# Fitting a nanobody to the surface of EthD

The site on EthD, an ethyl tert-butyl ether degradation protein from Fusarium, mixes hydrophobic side chains with charged ones and exposed backbone. A binder has to cover the greasy parts without stranding polar groups away from water. Every structure and binding outcome here is a computational prediction, not a measurement.

Target: MSHQAFVLYPSGPSFDMDYYLKKHMPFVSAKFGPLGLKSWKIISFEEGAPFQVQATLEWDSIEAIDKAVASEAGKEVFGDVPNFYSEQPVLLKGPVVGAETISSS

Starting nanobody: QVQLQESGGGLEQPGGSLRLSCATSGVISNFFGVGWYRQAPGKQRELVATFAGDSRAKYADFVEGRFTISRDNAKNTVYLQMNGLRPEDTAVYYCHALELDLSRFRLEQYWGQGTQVTVSS

Here is the predicted structure of the unmutated complex.
């Protein structure tokens, strides 16, 4: 069963997207990949949205998310946040409770 | 709500030393990370030293062994010992703390107001 975590960055404060994509997210891959992170994608929202950036992270389980976040790797990953964003991100996690891929004909 | 207050900045000559202190209203052992950043005029804020990831300190490359971060958990205070000061170390130095509440899945960042360090030429 697929599980997802989300990190949403409220609009307003500056966000260093270049650092995020070139430094932070590869670092996340290296640190969390061995701990159950399967994939990620980054959404940059349109101007005027309540959030400016979202990371969507697919994980093996909620337990894997919790263990990774509590680990030394988690401390390193979250310790990097002030290098690209100075305010409080919103963190969410949960199981996927429904999904479908709609085929084109 | 965590509050951070820096002190110990000032004017120093090249090669001199300063010790920065950061008093926290939180319990330091509960922080997920705690350390120092700096911002020089016209520059981006950058990491100096932090206890993030484990109990060992992490330093920016430009520190080159000149600075030492330490902490006194009983006094809820983090220190930055700065030796071998150079003019390029001139900046406002900020204390930073990170809390992660695992039960609520919430991340909180806290910043101090900063303390000015000036190294004359």

Numbering is sequential along each chain, with no antibody scheme, and all mutations are in the binder. Initially, its CDR3 loop spans the target's helices, a loop and the L91–K93 strand. CDR1 rests against target V69, G74, K75 and F78, and the framework meets target P82.

## G53→L + R106→N + L107→R + E108→D

Placed in the starting design, these mutations shift predicted binding very unfavorably. No reliable complex emerges. CDR3's L107 originally lies against target F78, P89 and L91, while the other three hardly reach the target. Burying a charge there is a plausible cause, though not an isolated one.

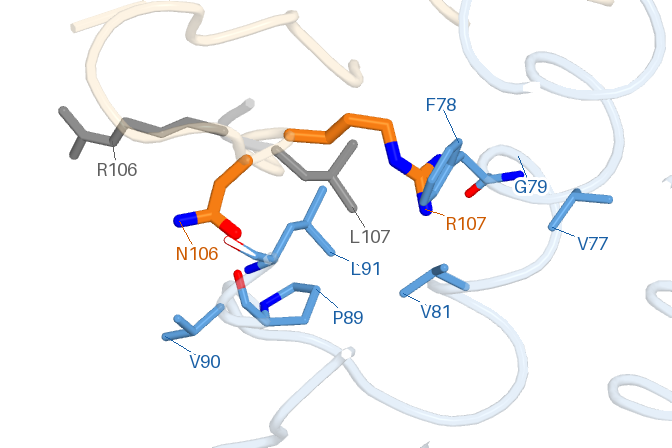
L107→R and R106→N overlaid on the earlier pose near target F78, P89 and L91, with old side chains gray, new ones orange and target residues blue. Here and below, any dashes link polar atoms that lie close in one sampled model; the text follows the consensus of the predictions, so the two can differ.

## F32→Y + Q109→F

This pair favors binding in the model. In CDR1, Y32 keeps the ring's packing and adds a hydrogen bond to target V69's backbone. In CDR3, F109 trades side-chain hydrogen bonds for packing along target E87, Q88 and P89. Binder K58 also gains a salt bridge to target D80. Both mutations carry forward.

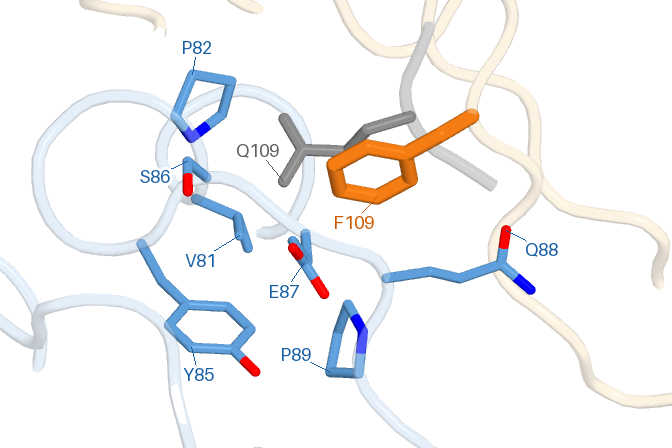
Q109→F beside target P82 and Y85–P89.

## S55→Q + F105→H

With these mutations, the target is expected to find the binder a far looser partner. F105 fills a patch formed by target I65, V69 and L91–K93. The more polar histidine instead hydrogen-bonds to L91's backbone, apparently a poor exchange. Binder position 55 stays peripheral.

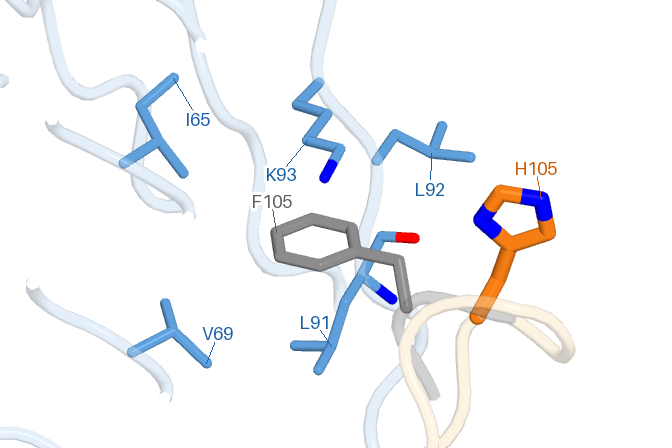
F105→H beside target I65, V69 and L91–K93.

## Y32→P + L107→F

In predicted binding, this mutant is a step backward from the best design so far. Proline loses the hydrogen bond to target V69 and the packing against V69 and G74. F107 reaches further, to target V81 and L91, but seemingly cannot compensate.

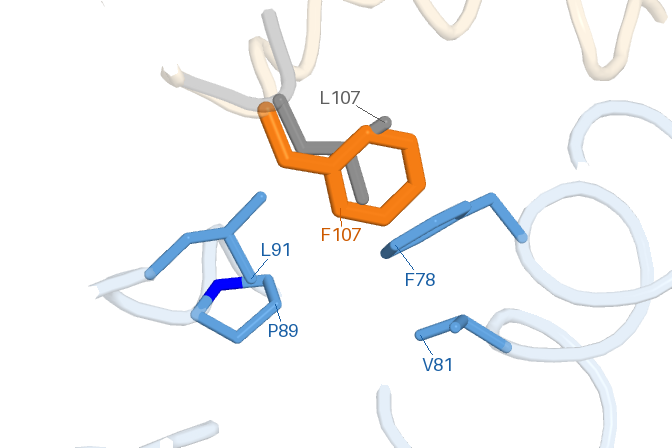
L107→F among target F78, V81, P89 and L91.

## Y32→F + R106→G

The model suggests that this pair leaves affinity much lower. Without its hydroxyl, binder residue 32 loses target V69. Proline also loses that contact in a less damaging mutant, so glycine may contribute by loosening CDR3, although R106 only grazes the target.

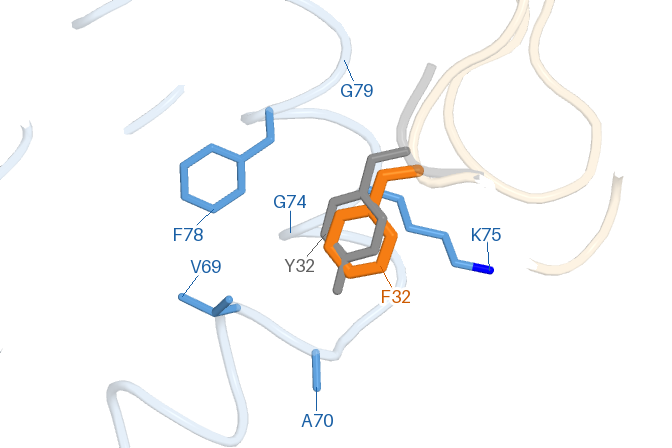
Y32→F near target V69, G74, K75 and F78.

## Y32→R + L107→H

Following these mutations, the target is predicted to be bound far worse, with no dependable placement of the binder. Both original side chains lean on target F78, whose ring probably suits charged or polar neighbors poorly.

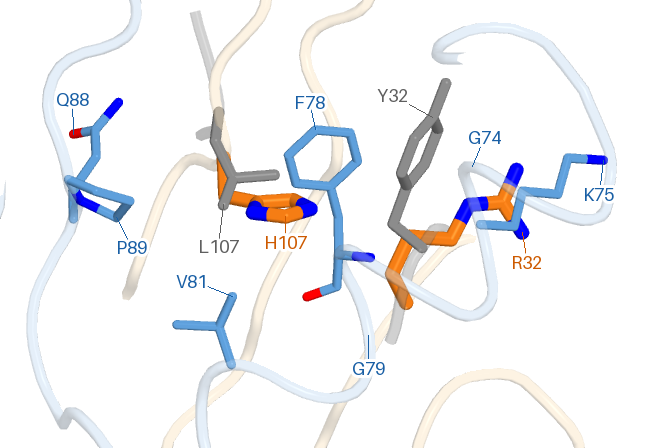
Y32→R and L107→H around target K75, F78 and P89.

## K58→R + F109→Q

Placed in the best design so far, this pair shifts computed binding unfavorably. In CDR2, arginine keeps the charge but loses the salt bridge to target D80. Q109 still lies against target Q88 but gives up E87, P89 and the backbone hydrogen bond, suggesting that a broad ring fits this loop better.

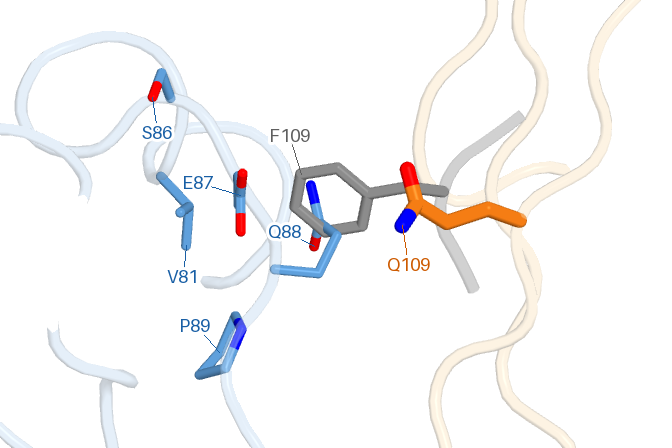
F109→Q beside target E87, Q88 and P89.

## F31→Y + K58→Y

These mutations have a roughly neutral influence on predicted binding and are not kept. Binder residue 31 still only brushes target K75. Y58 swaps the salt bridge for packing against target N83, while binder R56 reaches target F27, so the charge pair appears replaceable.

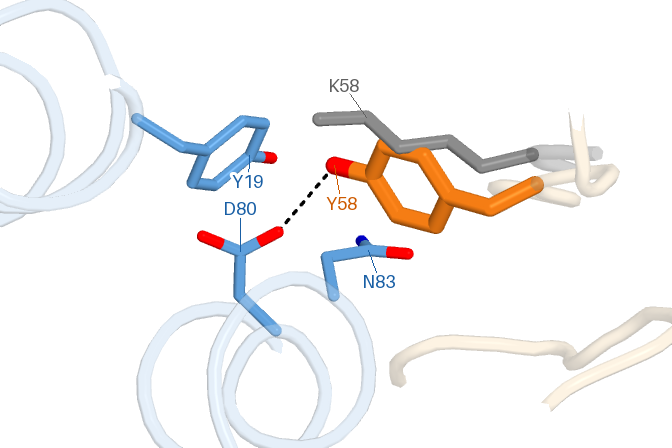
K58→Y near target Y19, D80 and N83.

## L98→F + L100→K + F105→A + E108→D

If these mutations are built in, the model expects a much looser partner. It finds no convincing pose. Alanine removes the ring covering target I65 and L91, lysine brings charge toward target V69, and F98 adds bulk by target P82. Any of these could hurt.

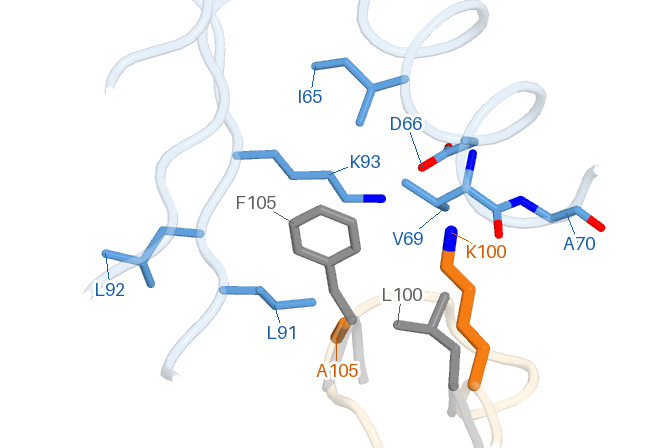
F105→A and L100→K overlaid on the earlier pose near target I65, V69 and L91.

## F105→T + F109→L

For computed binding, this pair is a large step backward. The binder has no settled position. Two CDR3 rings, one on the target's strand and one on its loop, give way to smaller branched side chains that probably cover too little surface.

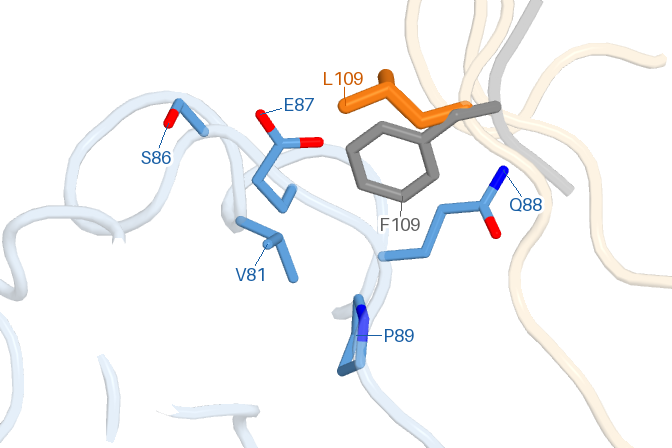
F109→L beside target S86–P89.

## L107→S + E108→R

The model puts this mutant's affinity far lower. It cannot place the binder reliably. Serine is likely too small and polar to replace leucine against target F78 and P89, though the charge reversal near target Q88 may also matter.

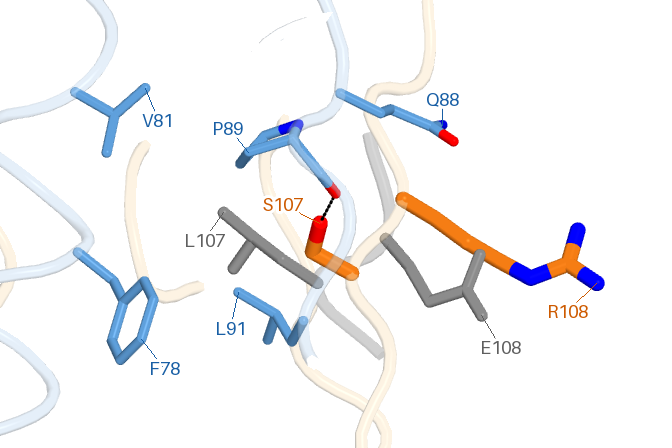
L107→S and E108→R near target F78, Q88 and P89.

## D54→E + S55→T + A57→T + E108→V

After these mutations, the target is expected to be bound about as well as before. Binder D54 sits near the like-charged target E72, whereas E54 makes a backbone hydrogen bond to it. Binder K58 trades its salt bridge for packing on target N83. The other mutated positions make little or no contact, and nothing is carried forward.

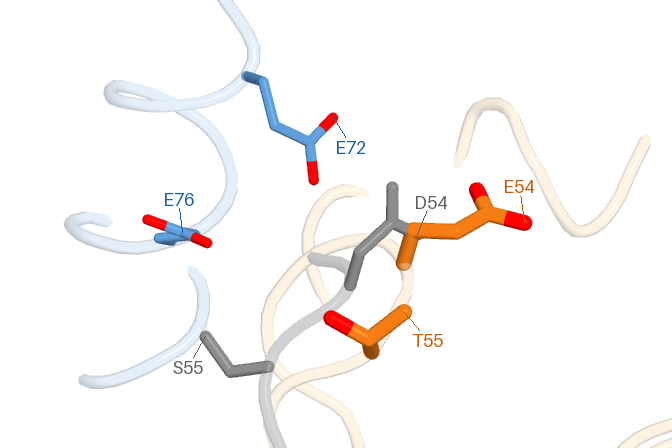
D54→E and S55→T near target E72 and E76.

## F105→E + F109→N

Introducing this pair shifts predicted binding sharply for the worse. No trustworthy complex results. Glutamate would put a charge against target I65, V69 and L91, presumably at a steep desolvation cost, and asparagine lacks the ring that covers the target's loop.

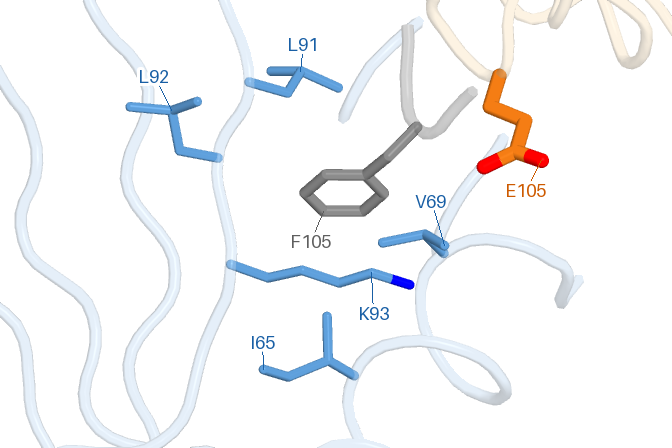
F105→E overlaid on the earlier pose near target I65, V69 and L91.

## F31→D + Y32→Q + D54→Y + K58→L

Together these mutations strongly disfavor modelled binding. The pose is left undetermined. Positions 31, 54 and 58 tolerate other substitutions, so suspicion falls on losing Y32's ring from target G74, K75 and F78, although the effects cannot be separated.

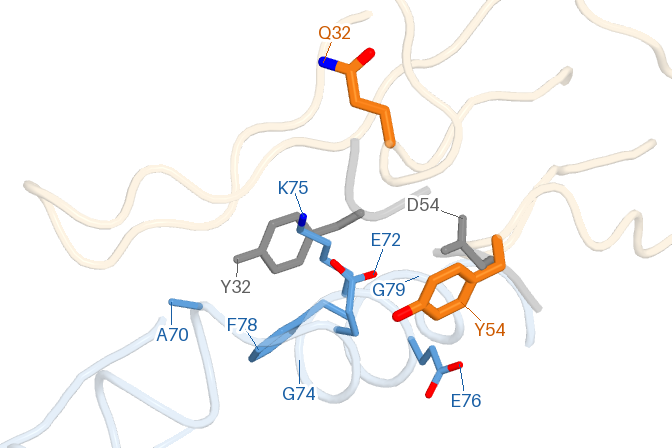
Y32→Q and D54→Y near target E72, K75 and F78.

## L100→M + E108→I

With this CDR3 pair, the target is predicted to find the binder a tighter partner. L100 packs only against target V69, while the longer, flexible methionine also reaches F78 and L91. I108 merely skims target Q88, making methionine the likelier contributor. Both carry forward.

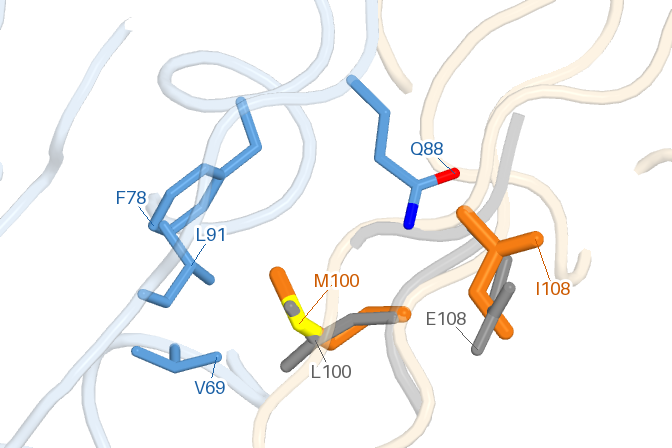
L100→M and E108→I near target V69, F78, Q88 and L91.

## S29→T + T50→F

In modelled binding, this mutant falls behind the best design so far. T29 preserves a backbone hydrogen bond to target K75. In CDR2, F50 gains target G79 and P82, but binder L98 loses the former and H96 the latter. The ring may be displacing useful neighbors.

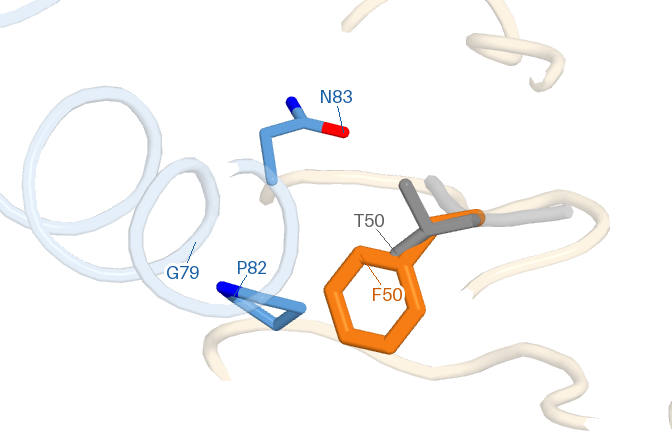
T50→F beside target G79, P82 and N83.

## I28→L + F31→L + R56→I + K58→N

The model suggests that these mutations leave affinity higher. R56 has no steady contact, whereas I56 settles against target F27 and E76, plausibly adding hydrophobic burial. N58 exchanges polar bonds to target Y19 and D80 for packing on N83. The CDR1 leucines make little or no contact. All four are kept.

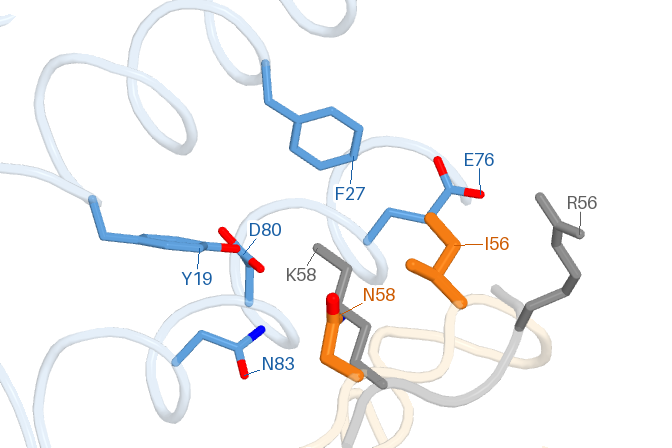
K58→N and R56→I near target F27, E76, D80 and N83.

## The resulting design

The best design overall combines I28→L + F31→L + F32→Y + R56→I + K58→N + L100→M + E108→I + Q109→F. It is predicted to bind far better than the start, with a confidently modelled interface.

Sequence: QVQLQESGGGLEQPGGSLRLSCATSGVLSNLYGVGWYRQAPGKQRELVATFAGDSIANYADFVEGRFTISRDNAKNTVYLQMNGLRPEDTAVYYCHALEMDLSRFRLIFYWGQGTQVTVSS

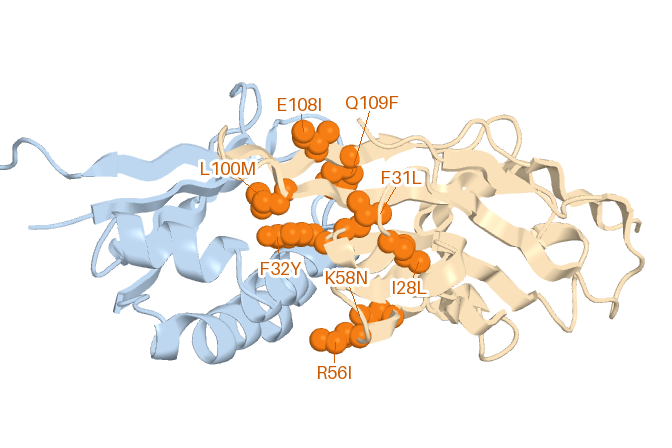
The final complex, with target pale blue, binder pale orange and mutated side chains as orange spheres.

## What this target wants

The predictions favor a hydrophobic CDR3: phenylalanine at 105 over target I65, V69 and the strand, methionine at 100 reaching target F78 and L91, leucine at 107 against target F78 and P89, and phenylalanine at 109 along the target's loop. They also favor tyrosine at 32, which both packs and hydrogen-bonds, and a CDR2 with isoleucine at 56 beside target F27. Binder positions 31, 58 and 108 accept varied side chains.

Because mutations always come in groups, these assignments remain inferences. The predictions argue against small, polar or charged residues at binder positions 105 and 107, replacing Y32 or F109, glycine at 106, and bulk at 50.